# An antibody Fv against a Xanthomonas Imm1 family immunity protein

The target was an Imm1 family immunity protein from Xanthomonas: MQGNMIKAIEEVRQGAFAKSFDFDVESLDQCLDAVRRMNGGDRTLISFSVDGLSIMVGGGDGQYVVTMESDELIVNVVNSSASGDEFVEITVGGQACEYPDIYVVGLDQVEAALRHRIFNEEGQDVEYEVIPK

The starting Fv, numbered sequentially along each chain, was: VH: DVQLQESGPSLVKPSQTLSLTCSVTGDSKSRVYQSWIRKFPGNRLEYMGYVRGSKRPYYNPSLKSRISITRDTSKNQYYLDLNSVTTEDTATYYCANINSGYWGQGTLVTVSA VL: DIVLTQSPATLSVTPGNSVSLSCRASQSIGDFLHWYQQKSHESPRLLIKYGFLLESGIPSRFSGSGSGTDFTLSINSVETEDFGMYFCQQSYHELYTFGGGTKLEIK

Co-folded model of the target and the binder:
Amino acid sequence: MQGNMIKAIEEVRQGAFAKSFDFDVESLDQCLDAVRRMNGGDRTLISFSVDGLSIMVGGGDGQYVVTMESDELIVNVVNSSASGDEFVEITVGGQACEYPDIYVVGLDQVEAALRHRIFNEEGQDVEYEVIPK
Amino acid sequence: DVQLQESGPSLVKPSQTLSLTCSVTGDSKSRVYQSWIRKFPGNRLEYMGYVRGSKRPYYNPSLKSRISITRDTSKNQYYLDLNSVTTEDTATYYCANINSGYWGQGTLVTVSA
Amino acid sequence: DIVLTQSPATLSVTPGNSVSLSCRASQSIGDFLHWYQQKSHESPRLLIKYGFLLESGIPSRFSGSGSGTDFTLSINSVETEDFGMYFCQQSYHELYTFGGGTKLEIK
């Protein structure tokens, strides 16, 4: 169980302009409160940083992409229920992009990944793609 | 739950192509990392490669010149072709969604003259 | 290739006793290490993902620990159904590799 301070950066867009809000979070519930504010529209990007790990959550409103980065690795959360044949349009940081459906996850999978990777706690149904740098 | 079943010949002659089919059934038809793994006599396991949706397949470099993994989504099947086999390719072959922990029952393939 | 070295090769134990099985990686692999059980004439069964995450349906007497290069699978109070082969597997590199296995047998 780590009690490290987690720095969060939340982006809110107003038309073509974006504002970033930096704040500290101390618990999984606080991380999830921030993720729940994401709406796929003007709130589509939040990052968490702790101990050399950077976690980016994009999208919102039930569809998310989650990428984690450290000095050695890029780690993507994988949707094990996806067909692998489709693309899903997800807005991240105000930019709509097509993502392979294997990277598009729900809130429960975001929670499981944060629980596992930030808090070193059991999270059910996690699956990752690991890309060494 | 997902169920996987290997099918194909149990005996293949040297220099021929070993061809196997994995049939996928069940409540969820996961297609992430549709993999082939083999177990040699003596319990050594070797990951052979995978196919994942429309993306390029990944192959074990030691097999790259001889292996092909393909799929047919309309039949919920994926396939292994291993060319130019030798007796060293004798093994039990498994299909698996390895990251999800679903494995077929395995099929023994013997390569013999 | 990332080599996983399992030890011991064979571990004899009386049911009710506890055991630890070792897996050592040839390079750091973070926590991207998984444990499988394979009994005679059965398919591999996933026990532990990512070093310590117990799979659904696996008894709580199984646990995993370690990170980097040294990993341990522990079985508290071994039961008769636990005898068989145990393999570690890494997913750090796209070429997944397996350890050579540890045979757990009745003493």

Every structure and binding change here came from computation, and none was observed in an experiment.

## Light CDR2 and the heavy-chain loops

The first trial was light p.Tyr50Arg. The tyrosine lay against target His116, Val126 and Tyr128 and hydrogen-bonded to the Tyr128 backbone. The variant was predicted to show far weaker binding than the starting design. No reliable complex emerged, perhaps because a flexible, charged chain could not reproduce the fit of the tyrosine's ring and hydroxyl.

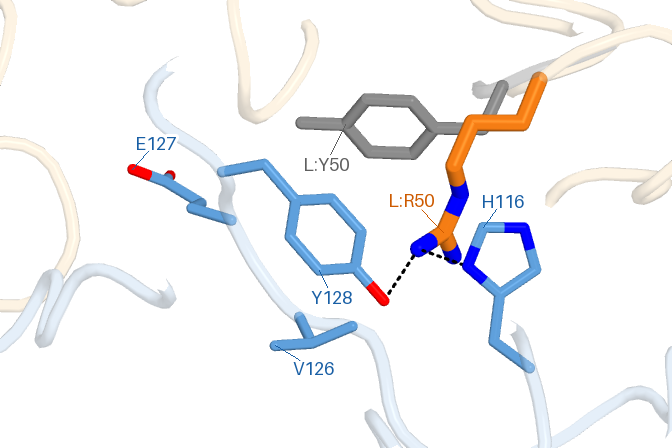
Light p.Tyr50Arg near target His116, Val126 and Tyr128, with the old side chain gray, the new one orange and target residues blue. The close-ups each come from a single predicted structure, whose polar contacts are dashed; the description keeps to bonds found in a majority of the models.

Next came heavy p.Gly53Arg/p.Asn99Gly. Gly53 grazed target Gly84 and Asp85, while Asn99 rested on target Glu127. Versus the starting design, this variant was expected to be by far the weaker binder. It could not be placed with confidence. Crowding at 53 or a lost side chain at 99 might have been responsible.

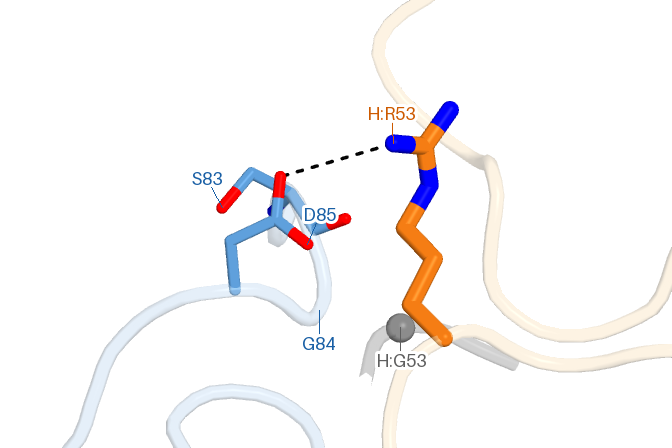
Heavy p.Gly53Arg beside target Ser83, Gly84 and Asp85.

We then had heavy p.Ser100Thr/light p.Leu54Phe. The serine hydrogen-bonded to target Glu127, and the leucine just reached target Glu122. This variant was computed to bind less strongly than the starting design. Phe54 settled against Glu122, but Thr100 only brushed target Ser80, and heavy Arg52 let go of target Ile102 and Glu129. A new salt bridge from light Lys49 to Glu127 apparently did not compensate.

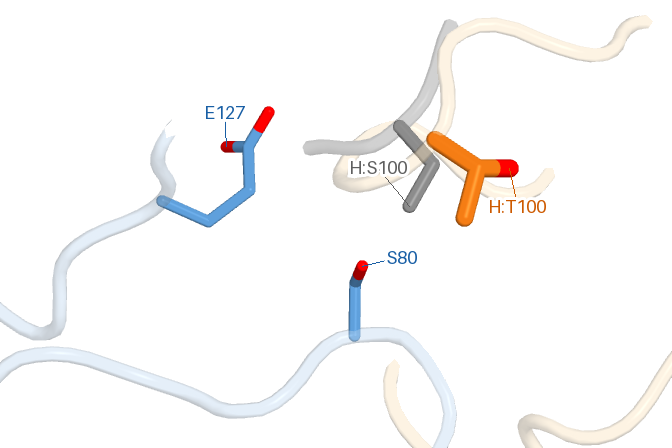
Heavy p.Ser100Thr with target Ser80 and Glu127.

Heavy p.Val32Ala shortened a CDR1 side chain that leaned on target Ile102. It was an improvement in predicted binding over the starting design, and we carried it forward. Ala32 made backbone-to-backbone hydrogen bonds with target Ala82 and Ser83, and heavy Ser54 gained a bond to the target Gly84 backbone. Notice the trade: giving up a hydrophobic contact seemed to let the two main chains come close enough to pair.

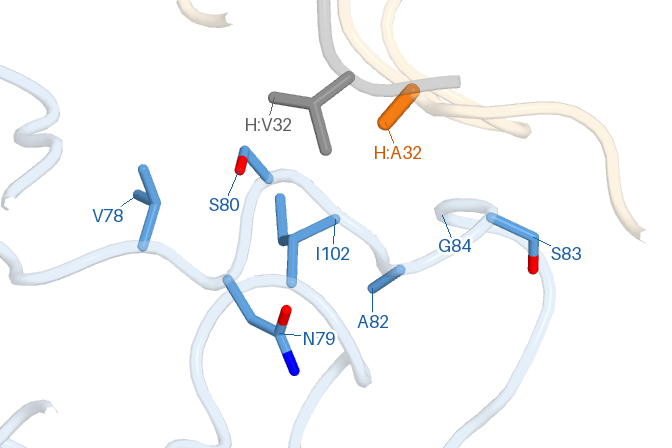
Heavy p.Val32Ala among target Ala82, Ser83, Gly84 and Ile102.

## Around target Leu73 and Ile102

Light p.Tyr92Lys replaced a CDR3 ring that, in the starting design, covered target Leu73 and Pro132. With this mutation, modelled association with the target seemed to deteriorate sharply from the best design so far. There was no dependable structure to inspect, but a charged side chain was plausibly a poor substitute for a broad ring on that nonpolar patch.

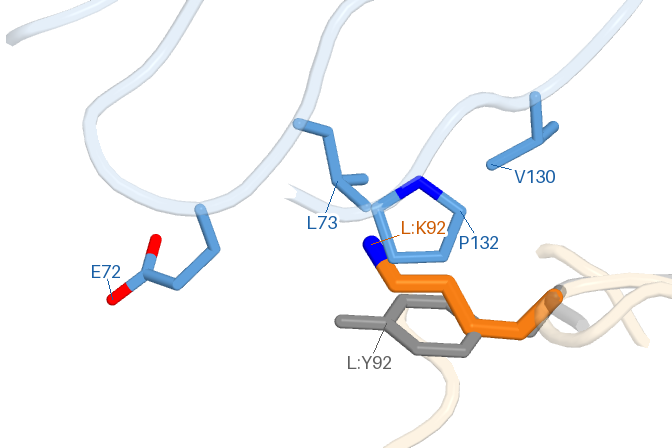
Light p.Tyr92Lys, laid onto the earlier design's pose, near target Leu73 and Pro132.

The next trial combined heavy p.Ser30Gly/light p.Phe32Tyr. Ser30 skimmed target Ala82, Ser83 and Asp85, and Phe32 nestled among target Leu73, Val75, Tyr128 and Val130. The variant was expected to bind much more weakly than the best design so far. Its position on the target was uncertain. A hydroxyl might have been unwelcome in that hydrophobic cluster, or glycine might have loosened heavy CDR1.

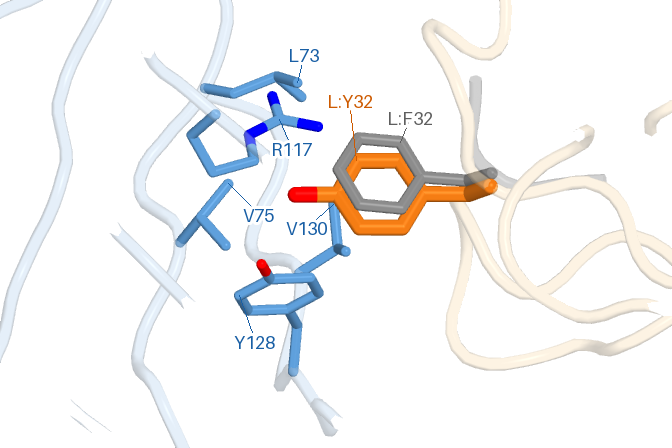
Light p.Phe32Tyr, laid onto the earlier design's pose, among target Leu73, Val75, Tyr128 and Val130.

Heavy p.Arg52Pro removed an arginine that lay on target Ile102 and formed a salt bridge with target Glu129. Versus the best design so far, this was predicted to be the weaker binder. Proline made no lasting contact. Heavy Lys55 took over the salt bridge, but heavy Ser54 lost its backbone bond to target Asp85, so proline may have cost both reach and loop shape.

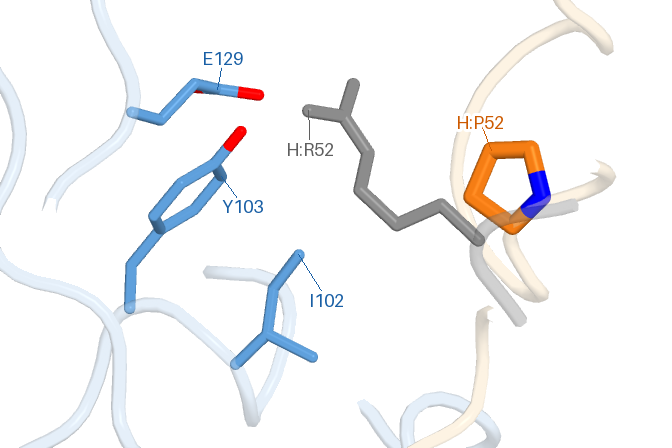
Heavy p.Arg52Pro near target Ile102, Tyr103 and Glu129.

Heavy p.Tyr33His altered a residue that only lightly touched target Val78, Ile102 and Glu129. The variant was predicted to bind less strongly than the best design so far. Histidine kept no steady contact, and the bonds from heavy Ala32 to target Ala82 and heavy Ser54 to target Asp85 disappeared. The larger ring may have helped hold the neighbouring loops in place.

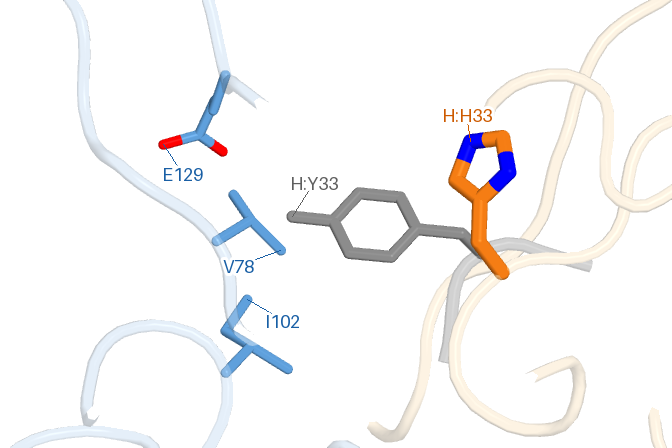
Heavy p.Tyr33His facing target Val78, Ile102 and Glu129.

## Around target His116 and Glu127

We turned to heavy p.Asn99Arg/light p.Gly30Glu. Asn99 rested on target Glu127, and Gly30 had no regular partner. The pair brought a gain in computed affinity, and both mutations joined Ala32 in the best design so far. Arg99 stayed against Glu127 and reached the target Tyr128 backbone with a hydrogen bond, while Glu30 formed a salt bridge with target Arg117. Heavy Tyr33 and light Tyr50 also gained hydrogen bonds, to target Glu129 and Glu127 respectively. Each new charge faced its opposite, a plausible explanation, although neither mutation was tried alone.

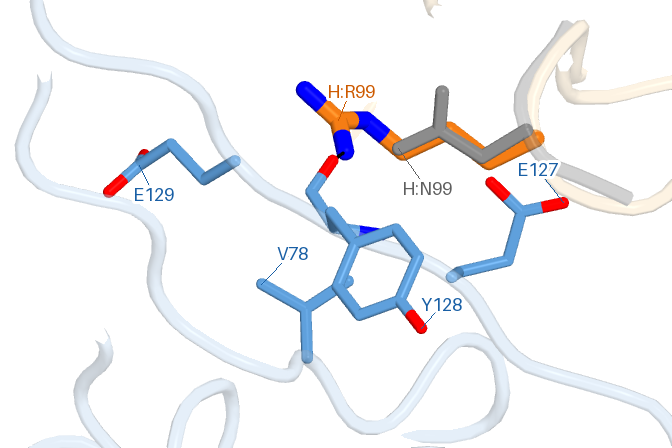
Heavy p.Asn99Arg alongside target Glu127, Tyr128 and Glu129.

Then came heavy p.Tyr33Ser/light p.Leu53Ser. Tyr33 now sat on target Ile102 and hydrogen-bonded to Glu129, while Leu53 lay against target His116 and Glu122. With these mutations, predicted association seemed to deteriorate greatly from the best design so far. Ser33 had no stable contact. Ser53 left His116, keeping Glu122 and bonding to the target Gly123 backbone. That bond was apparently little return for two large side chains.

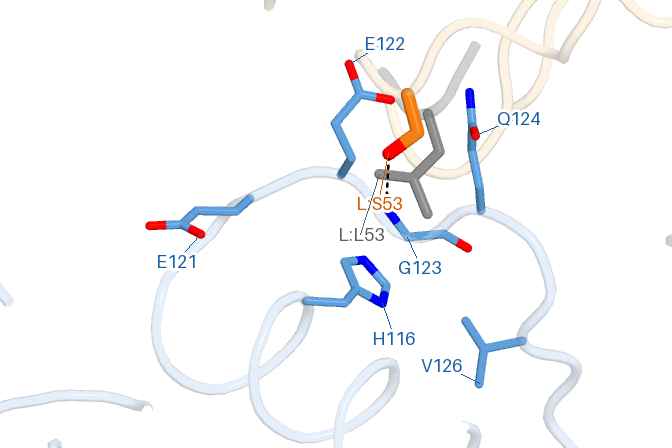
Light p.Leu53Ser near target His116, Glu122 and Gly123.

Heavy p.Tyr33Met/light p.Leu53Tyr revisited those two residues, with their contacts to target Ile102 and Glu129 and to target His116 and Glu122. This variant was expected to show far weaker binding than the best design so far. No convincing binding arrangement was found. Methionine lacked the hydroxyl that reached Glu129, and tyrosine may have been too bulky at 53, but their effects could not be separated.

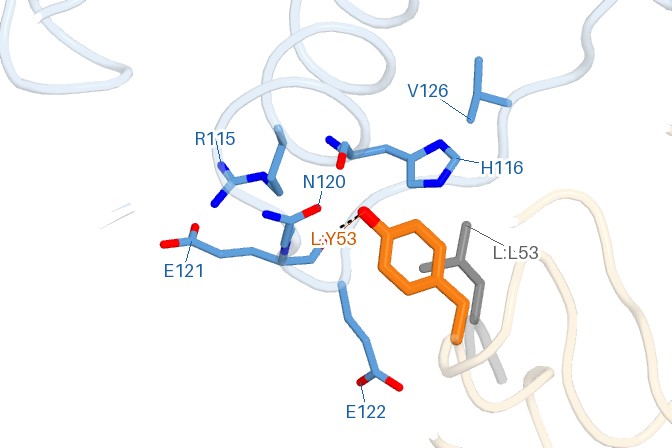
Light p.Leu53Tyr near target His116, Glu121 and Glu122.

Light p.Tyr50His changed a residue that by now lay on target His116 and Tyr128 and hydrogen-bonded to both Glu127 and the Tyr128 backbone. Versus the best design so far, the variant was modelled as much the weaker binder. Histidine kept the packing but neither hydrogen bond, and light Lys49 lost its salt bridge to Glu127. Taken with the arginine result, this suggested that the site needed tyrosine's particular combination of ring, length and hydroxyl.

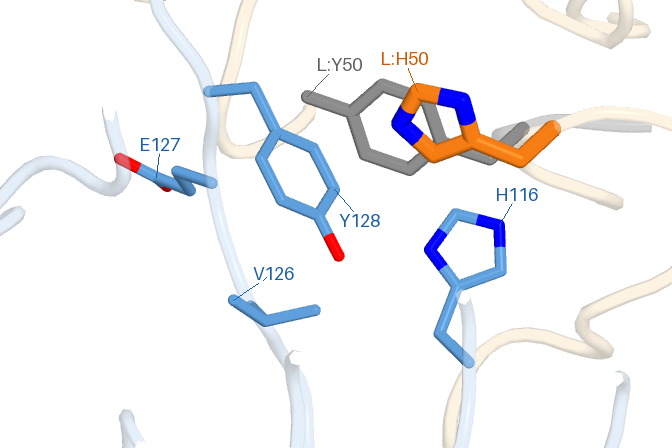
Light p.Tyr50His with target His116, Glu127 and Tyr128.

## The edges of the interface

Heavy p.Lys55Arg/light p.Leu54Lys changed both CDR2 loops. Lys55 grazed target Tyr103, and Leu54 bonded through its backbone to target Glu122. The variant was predicted to bind more strongly than the best design so far, and both mutations were kept. Arg55 lay against target Pro100, and Lys54 preserved the backbone bond. Heavy Tyr33 added packing on target Glu129, and light Phe52 regained contact with Glu122. Arginine's flat end may have suited the proline ring, and lysine the acidic surroundings, though the credit belonged to the pair.

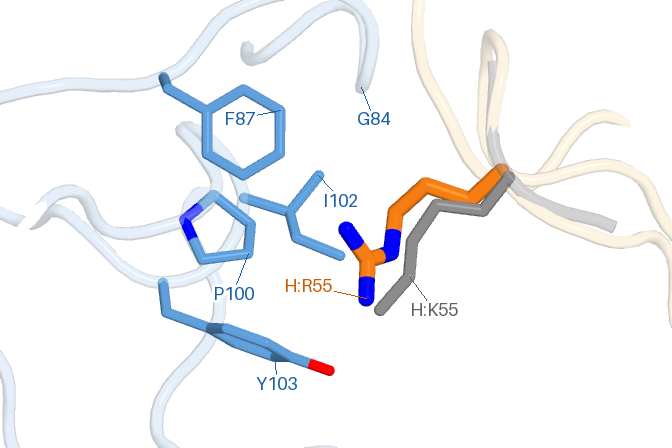
Heavy p.Lys55Arg near target Pro100, Ile102 and Tyr103.

Next was heavy p.Ser30Arg/light p.Tyr92Asp. Ser30 still skimmed target Ala82, Ser83 and Asp85, and Tyr92 covered target Leu73. This was a major setback for computed binding relative to the best design so far. Asp92 still touched Leu73, and Arg30 brushed target Ser80, but heavy Ala32 lost both backbone bonds and heavy Tyr33 left target Ile102. Either a displaced heavy CDR1 or another charge beside Leu73 could have explained it.

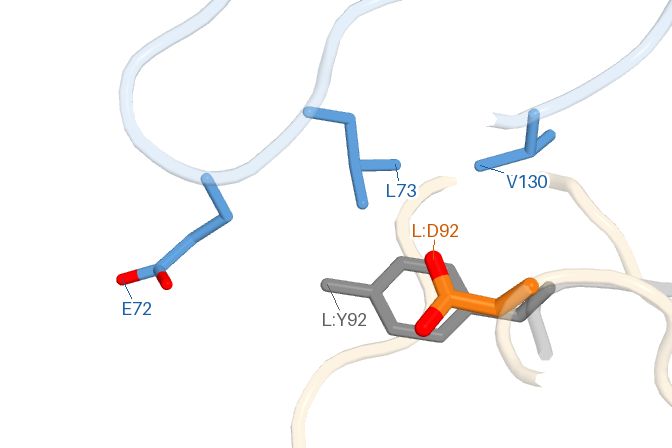
Light p.Tyr92Asp beside target Glu72, Leu73 and Val130.

Light p.Ser91Ala removed the hydroxyl from a residue in glancing contact with target Val130. With it, modelled association seemed to hold, and the best design so far stayed unchanged. Alanine touched Val130 just as lightly, suggesting that the hydroxyl mattered little. Several heavy-chain contacts dropped out, including the Arg52 salt bridge to target Glu129, while heavy Arg31 gained a bond to the target Ser80 backbone. These shifts did not readily explain the even result.

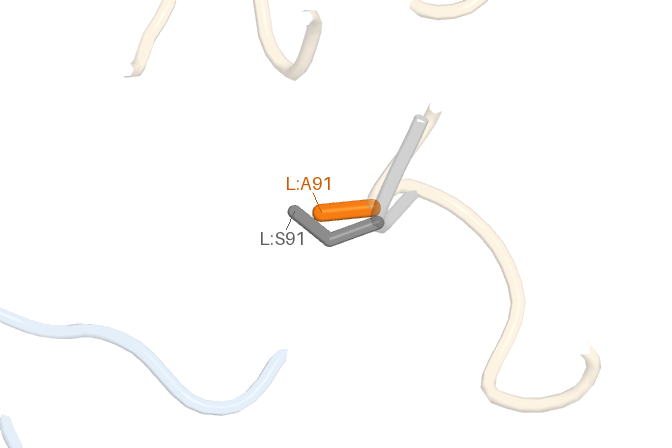
Light p.Ser91Ala, with no target residue close enough to be drawn.

Heavy p.Ser30Gly then appeared alone, removing the side chain that skimmed target Ala82, Ser83 and Asp85. The variant was predicted to show weaker binding than the best design so far. Glycine stayed loosely near that target loop, but heavy Ala32 lost its bond to Ser83, and heavy Tyr33 and Arg99 lost packing on target Glu129 and Glu127. Serine may have helped shape CDR1. The earlier pairing with light p.Phe32Tyr had fared worse still, hinting at a separate cost from that tyrosine, albeit in a different background.

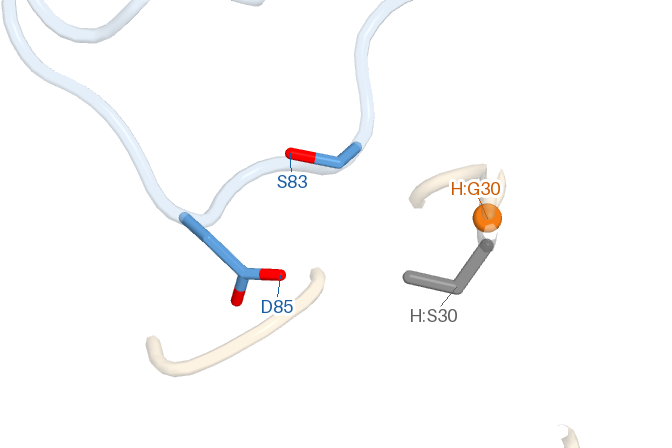
Heavy p.Ser30Gly near target Ser83 and Asp85.

## The interface as a whole

The best design overall carried heavy p.Val32Ala/p.Lys55Arg/p.Asn99Arg and light p.Gly30Glu/p.Leu54Lys. It was predicted to bind far more strongly than the starting Fv, with a confidently modelled interface.

Its sequence was: VH: DVQLQESGPSLVKPSQTLSLTCSVTGDSKSRAYQSWIRKFPGNRLEYMGYVRGSRRPYYNPSLKSRISITRDTSKNQYYLDLNSVTTEDTATYYCANIRSGYWGQGTLVTVSA VL: DIVLTQSPATLSVTPGNSVSLSCRASQSIEDFLHWYQQKSHESPRLLIKYGFLKESGIPSRFSGSGSGTDFTLSINSVETEDFGMYFCQQSYHELYTFGGGTKLEIK

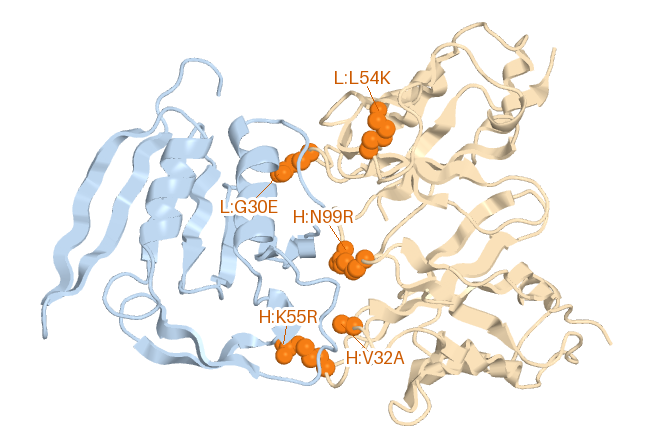
The final complex, with the target pale blue, the binder pale orange and side chains that differ from the start as orange spheres.

So what did this target want? The predictions favored aromatic cover from the light chain: Phe32 among target Leu73, Val75, Tyr128 and Val130, Tyr92 on Leu73, and Tyr50 against His116 and Tyr128, with hydrogen bonds to Glu127 and the Tyr128 backbone. Light Phe52 and Leu53 extended that cover over target His116 and Glu122.

On the heavy chain, they favored a small residue at 32, allowing backbone pairing with target Ala82 and Ser83, supported by Ser30 and Ser54. Tyr33 supplied a ring for target Ile102 and a hydroxyl for Glu129, and Arg55 covered target Pro100.

They also favored matched charges. Heavy Arg52, Arg71 and Arg99 met target Glu129, Asp85 and Glu127 respectively, light Lys49 met target Asp125 and Glu127, and light Glu30 and Asp31 met target Arg117.

The changes to avoid, by these predictions, were replacing heavy Tyr33 or light Tyr50, even with another ring, putting a charge at light 92, and introducing glycine at heavy 30 or proline at heavy 52.